User: The target is Polymerase beta nucleotidyltransferase domain-containing protein.

Target sequence: MNNIIHKIANKRKVIELLLKYPEREFTVNELSRGAATPYATTWRLIQELDRSGLVSTRTIGHSTVCKLNKESPFLKEVKKVLEAKPTPQKAVIKDFVNKIKKVDGIKKVILFGSVARDKEKLTSDIDIAVVIKKKGMIEKEVNEIVDEILQKSKMVIVPIFLTEKEIKENKQFEEEIKKGKVLYERNS

Starting minibinder: QSPREEALEYIRSLIEAYEEYKQAMKAAGGDKARRMYIELYYEFKFRRIIFSFKRFLLEVREEAQQ

Backbone model:
Amino acid sequence: MNNIIHKIANKRKVIELLLKYPEREFTVNELSRGAATPYATTWRLIQELDRSGLVSTRTIGHSTVCKLNKESPFLKEVKKVLEAKPTPQKAVIKDFVNKIKKVDGIKKVILFGSVARDKEKLTSDIDIAVVIKKKGMIEKEVNEIVDEILQKSKMVIVPIFLTEKEIKENKQFEEEIKKGKVLYERNS
Amino acid sequence: QSPREEALEYIRSLIEAYEEYKQAMKAAGGDKARRMYIELYYEFKFRRIIFSFKRFLLEVREEAQQ
């Protein structure tokens, strides 16, 4: 199991194609070309995935055709591994959340904007809504974390600080927050 | 475009954002919900410009050290 998970992390483009089109059958050549991965490497990976039960294969003539096995018990773990291999912005977001959850008075942290829609460029800003109990020192503490991450990673995080009242009173922000991805929520 | 000219573009962006903010607040008049939205939106916009400018300055410093 750990061996196959390691290979998934290294050959993620092939696995992502299978996940994107779960009902589609692919030849190994189609996967090789679609993932920009050498044929021999792709073929070996598909054989290992078939052995593990993550894909089903069958032979048509001399061609091997494969398809994602949606009933595989390993599918959740594979998706978890692929989601954990971050773009630069997503790695920085993980670091930010780990630091910000230590700040008292933060109720929720929501990613929005281009990164939340998976449309980021390498230089895209990371837009984050920080839902706070009360305005005051929290904003300063979070801005210091943002500055620290900027110094370390050159990634710009842009926070907007909102109380629950402000969200209720501002329909445009409420709509943007609903479209966002919740990164952290305090249960209290 | 030189680093100096690019730095001036960041400063211009701040000035423009502040003028936009003033015009938006004037247009909102006494509409409390509209004024609150404008305050939050421009606070966010100013932060974006400020942190982007800081990133630019860090990049200039790194290039000069190479």

Expert: Every structure and outcome here is computed, with nothing measured in a lab.

User: True or false: the binder with R47Y and F51S is predicted to hold the target less tightly than the starting design.

Expert: True, far less tightly. Both positions lie on the binder's second helix. Y47 hydrogen-bonds to the target's N143 and keeps contact with P159, but loses F161. The binder's F51 rested on the target's V146 and D147, whereas small, polar S51 meets only V156. Losing that hydrophobic bulk may be the cost. The start remains the working design.

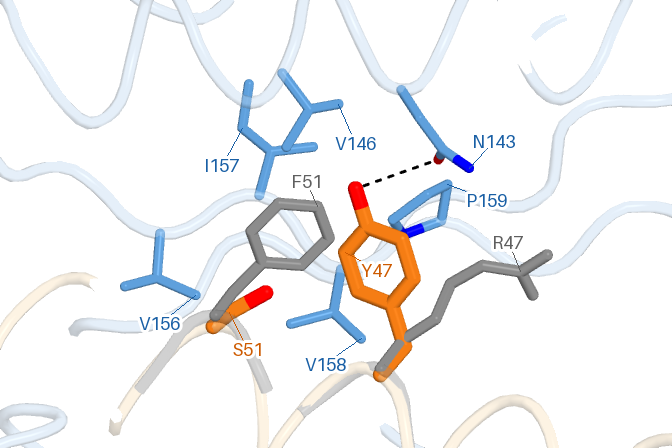
R47Y and F51S near the target's N143, V146, V156 and P159, with old side chains gray, new ones orange and target residues blue. Dashes in these pictures mark polar contacts in a single prediction; the text counts only contacts that most of the models share.

User: With M36K, F44I, F51T and L58N, is predicted binding tightened or loosened?

Expert: Loosened greatly, and the variant has no reliable placement. In the working design, M36 lies against the target's E166 and E169, F44 covers F112, D127, V158 and I160, and L58 meets L150, Q151 and K154. Shrinking the side chains at 44, 51 and 58 probably removes much of the buried surface.

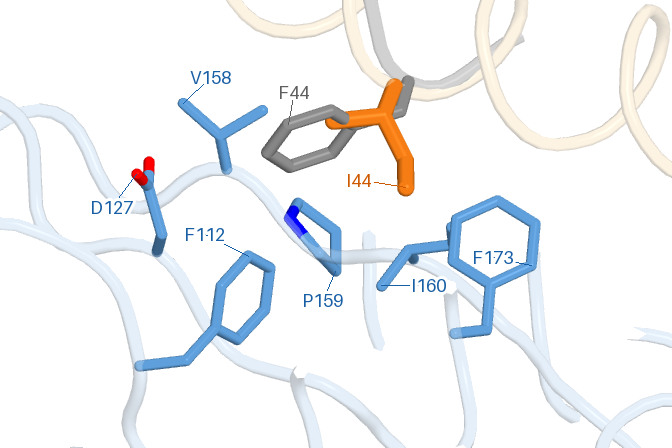
F44I beside the target's F112, V158 and I160.

User: Would Y37Q, R48G, S52D and L58Q hurt the binder's modelled grip?

Expert: Yes, severely, leaving its position uncertain. The binder's Y37 lay against the target's Q172 and F173, and R48 formed salt bridges with D125 and D127. Glycine cannot make those bridges and tends to destabilize helices, while D52 would put negative charge near the target's D125. Any of these could contribute.

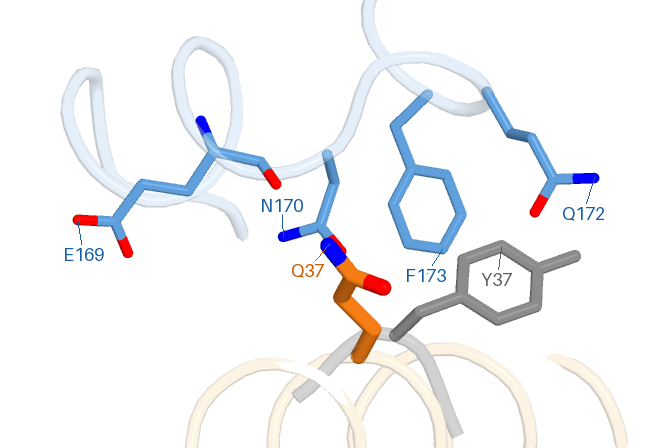
Y37Q beside the target's N170, Q172 and F173.

User: True or false: M36L, Y41S, R48L and L58V together lower the predicted affinity.

Expert: True, by a lot, with no dependable arrangement to inspect. The binder's Y41 only grazed the target's F173, so the likelier culprits are L48, which cannot pair with the target's aspartates, and V58, which has less reach toward L150.

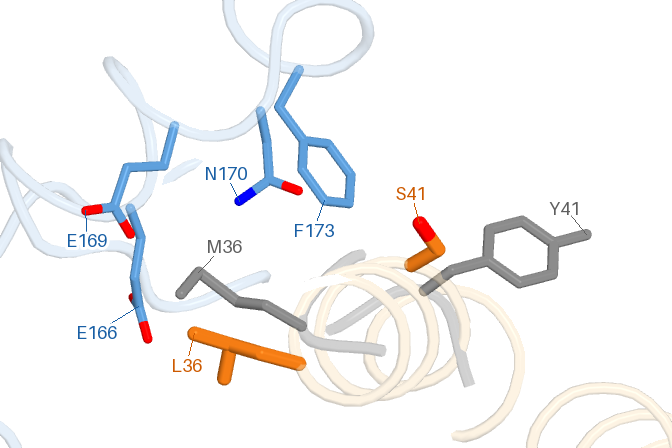
M36L and Y41S near the target's E166, E169 and F173.

User: Do L40M, F44M, R47K and R48N tighten or loosen computed binding?

Expert: They loosen it sharply, and the binder no longer docks convincingly. L40 nestled against the target's L162, E166 and F173. The methionines stay hydrophobic and K47 stays positive, but their shapes differ, and N48 gives up the charge that suited the target's D125 and D127. The blame can't be divided.

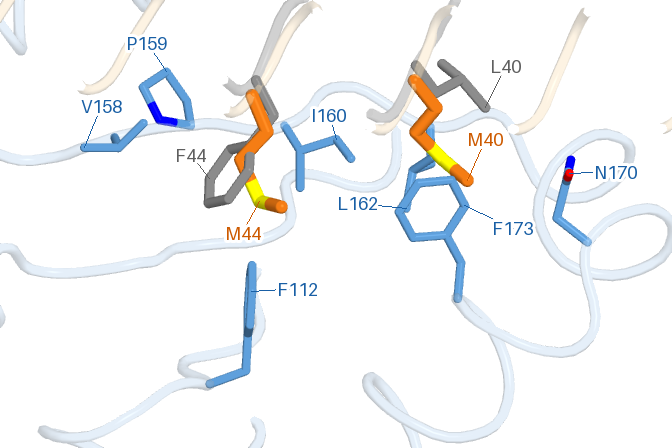
L40M and F44M near the target's F112, I160, L162 and F173.

User: Would E43T and L58A be expected to hurt the grip?

Expert: Yes, badly, and the bound position is unresolved. The binder's E43 sat near the target's E139, so removing its charge should ease repulsion. That points to alanine being too small to cover the target's L150, Q151 and K154, although threonine also suits a helix less well.

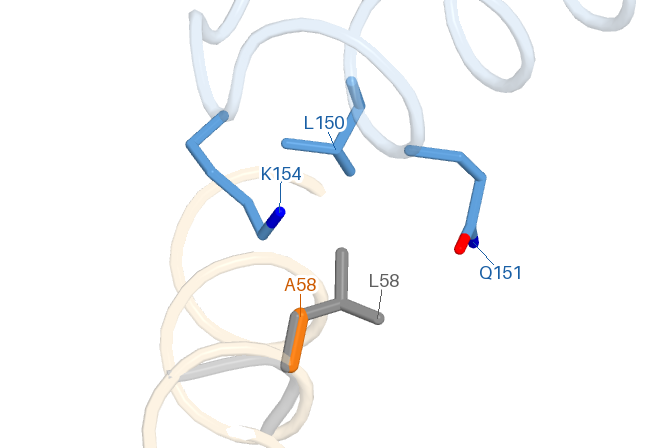
L58A facing the target's L150, Q151 and K154.

User: True or false: the R34A, Y37E, L40I and R48Q variant binds less tightly in the prediction.

Expert: True, much less, with no trustworthy placement. The binder's R34 had no lasting contact. The other changes plausibly matter more: E37 replaces a ring with a charge beside the target's F173, I40 reshapes the contact with L162, and Q48 cannot form salt bridges.

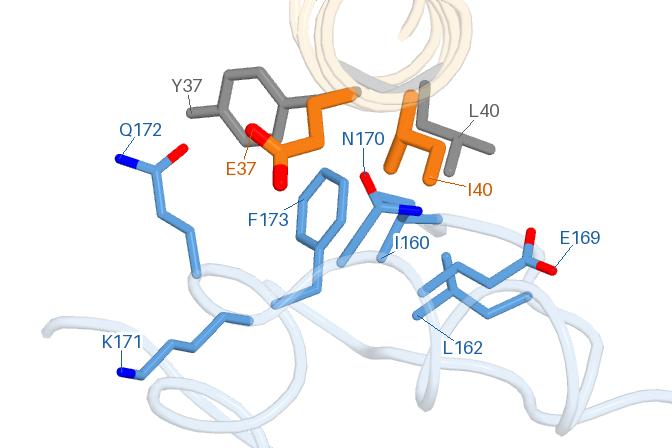
L40I and Y37E near the target's L162, Q172 and F173.

User: With A33K and L58Y, is modelled binding tightened or loosened?

Expert: Tightened, by the look of it, and this becomes the working design. K33 only brushes the target's E169 and N170, as alanine did. Y58 keeps leucine's contacts with the target's L150 and Q151 and adds hydrogen bonds to D147 and Q151, so it seems the likelier contributor. The binder's E59 now meets the target's K154, while Y37 loses its backbone hydrogen bond with N170 and R55 its salt bridge with D125.

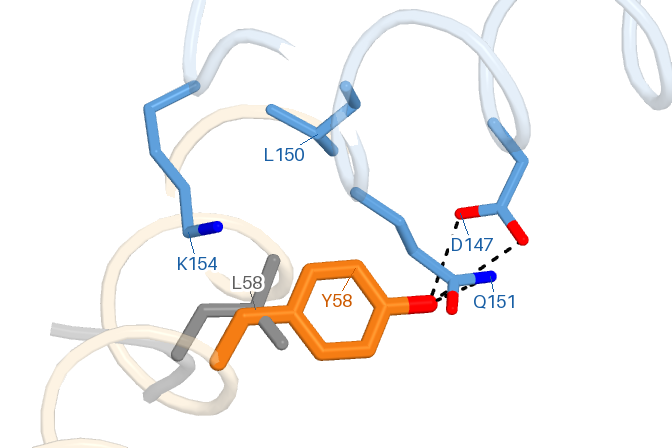
L58Y with the target's D147, L150, Q151 and K154.

User: Would F44N and R55E hurt the predicted grip?

Expert: Yes, greatly, and no clear docking emerges. N44 offers a small polar group to the mostly hydrophobic patch formed by the target's F112, V158, P159 and I160. The binder's R55 lay along the target's L150, K154 and V156, and glutamate is shorter and oppositely charged. Either change could be responsible.

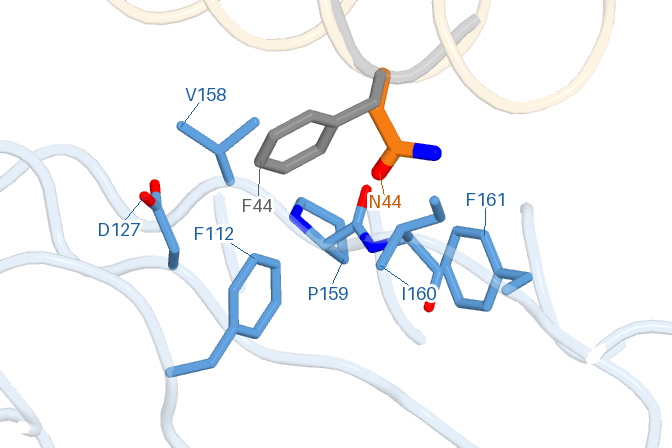
F44N beside the target's F112, V158, P159 and I160.

User: True or false: Y37S with F51H is predicted to bind less tightly than the working design.

Expert: True, far less. S37 hydrogen-bonds to the target's N170 but abandons Q172 and F173. F51 had been touching the target's N143, V146, D147 and L150, and the more polar H51 keeps only V146. The binder's Y58 also loses its hydrogen bond to D147. Reduced packing probably outweighs the new polar contact.

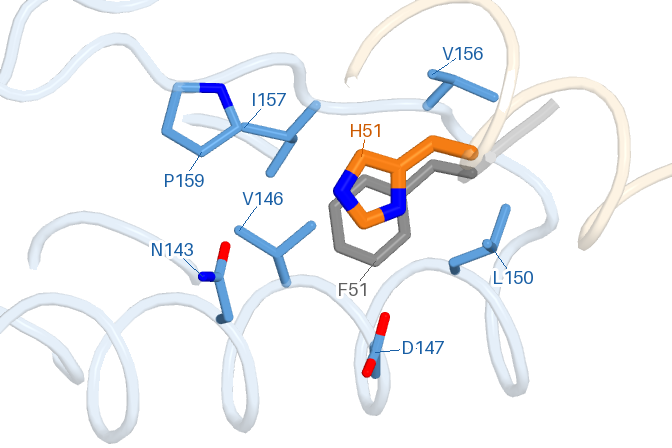
F51H near the target's N143, V146, D147 and L150.

User: With Y37F, F51L, S52R and R61A, is computed binding tightened or loosened?

Expert: Tightened, and these changes join the working design. F37 gives up tyrosine's hydrogen bond to the target's Q172 but still lies against Q172 and F173, suggesting the ring is what counts. L51 settles among the target's V146, V156 and V158, a hydrophobic setting that suits leucine. R52 forms a salt bridge with the target's D125, which serine hardly reached. Position 61 has no lasting contact either way, and Y58 loses its hydrogen bond to the target's Q151. No single change can be credited.

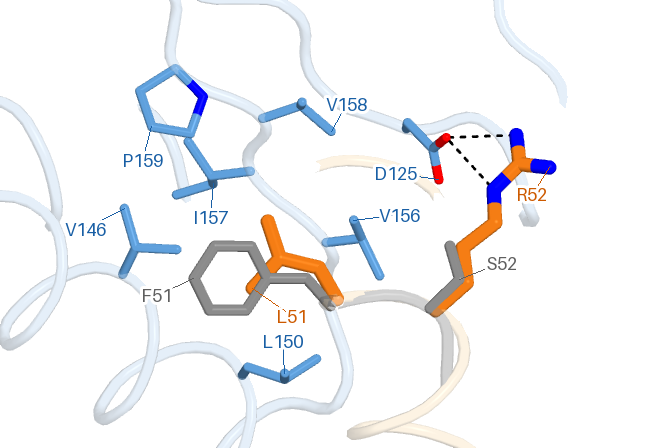
F51L and S52R with the target's D125, V146, V156 and V158.

User: Would E43F, R48E, E59Q and E62I hurt the modelled grip?

Expert: Yes, heavily, leaving no credible placement. E48 would face the target's D125 and D127 with a like charge, and Q59 and I62 remove the acids next to the target's K154. Those losses likely swamp any relief from taking E43 away from the target's E139.

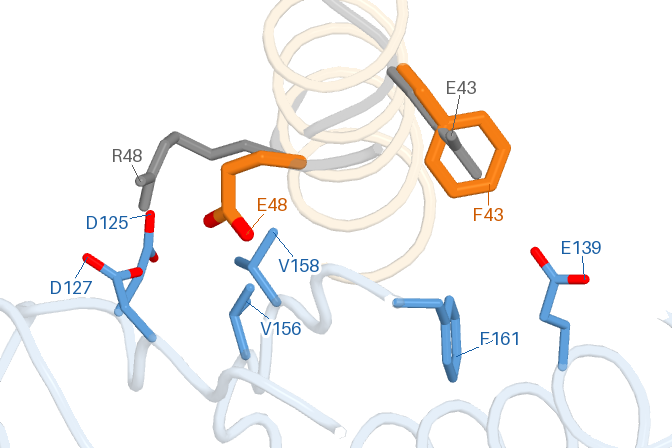
R48E and E43F near the target's D125, D127 and E139.

User: True or false: F37K, R47F, K54V and Q66W reduce the expected affinity.

Expert: True, steeply, and the binder's position is uncertain. K37 removes the ring beside the target's F173. Phenylalanine cannot replace R47's hydrogen bonds to the target's N143 and P159 backbone, nor valine K54's salt bridge to D147. Q66, at the binder's tip, had no regular contact and probably matters least.

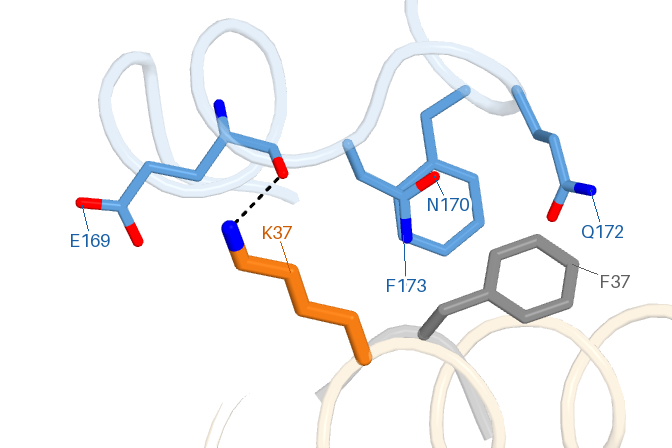
F37K beside the target's Q172 and F173.

User: Do K33R, E43R, F44G and E62Y tighten or loosen predicted binding?

Expert: They loosen it greatly. R43 gains a salt bridge with the target's E166 and a hydrogen bond to the F161 backbone, though it nears positive K135. G44 scarcely reaches the target's V158 and I160, Y62 loses the bridge to K154, and R33 makes no lasting contact. The binder's F37 and L40 also lose F173 and L162, respectively. Emptying the hydrophobic patch seems the likeliest cause.

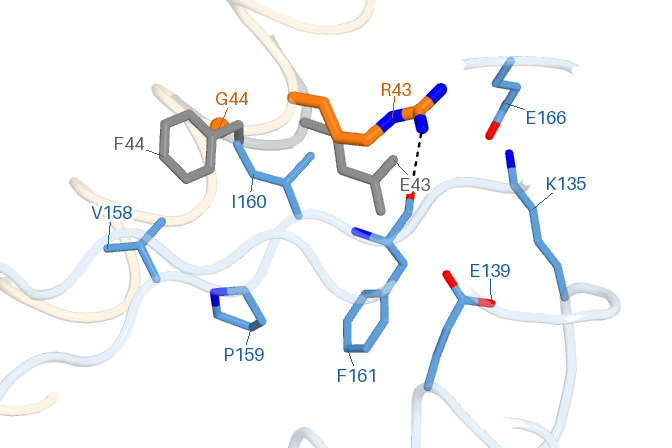
F44G and E43R near the target's K135, V158, I160, F161 and E166.

User: Would F44M, L51Y, R55I and E59D hurt the computed grip?

Expert: Yes, considerably, though the contacts don't explain so large a drop. M44 keeps most of phenylalanine's partners, trading the target's P159 for F173. Y51 trades V158 for L150, I55 loses V156, and D59 gains a salt bridge with the target's K154.

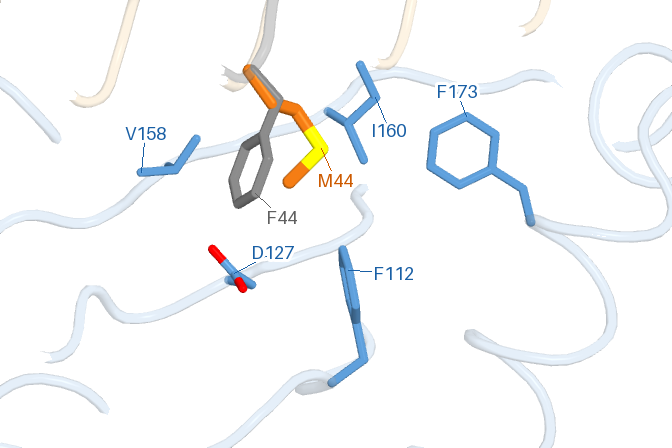
F44M with the target's F112, D127, V158, I160 and F173.

User: True or false: R47L, R52H, Y58Q and Q66Y are predicted to weaken binding.

Expert: True, by a wide margin, and the binder shifts on the target. L47 loses arginine's hydrogen bonds and touches only the target's P159. H52 has a hydrogen bond to the target's D125 in place of a salt bridge, Q58 keeps Q151 but loses L150 and K154, and Y66 stays clear. The shorter side chains at 47, 52 and 58 probably anchor the helix less well.

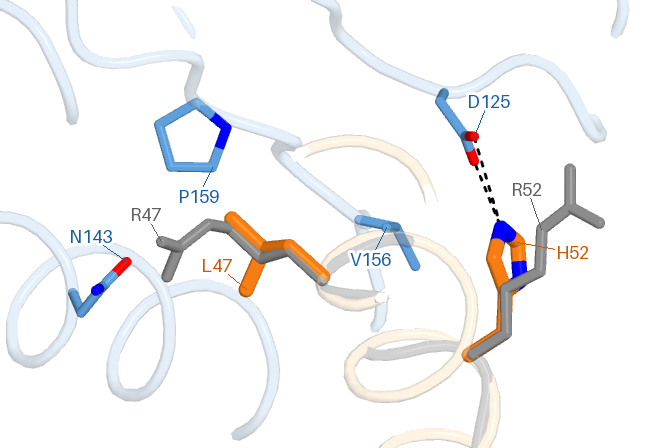
R47L and R52H near the target's D125, N143, V156 and P159.

User: Which design is best overall, and what does this target want?

Expert: The working design carrying A33K, Y37F, F51L, S52R, L58Y and R61A is best. It has a confidently modelled interface and is predicted to bind far better than the start.

Final sequence: QSPREEALEYIRSLIEAYEEYKQAMKAAGGDKKRRMFIELYYEFKFRRIILRFKRFLYEVAEEAQQ

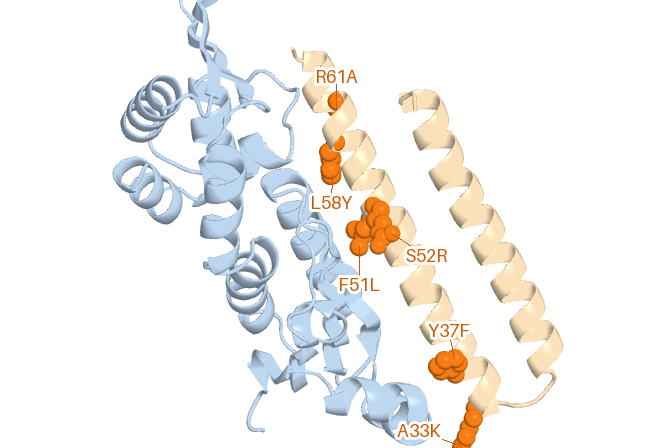
The whole final complex, with the target pale blue, the binder pale orange and side chains that differ from the start as orange spheres.

Changes always came in groups, so preferences at single positions are inferences. The predictions favor a hydrophobic stripe along the binder's second helix: an aromatic ring at 37 against the target's F173, L40 against L162, F44 over F112, V158 and I160, L51 among V146, V156 and V158, and Y58 against L150 and Q151.

Around that stripe they favor complementary charges: R48 and R52 for the target's D125, R48 also for D127, K54 for D147, and E62 for K154. Long arginines suit positions 47, which reaches the target's N143 and P159 backbone, and 55, which lies along L150 and V156.

They disfavor replacing F44, R47 or R48, putting acids near the target's D125, losing the ring at 37, placing polar groups at 51, and shrinking position 58.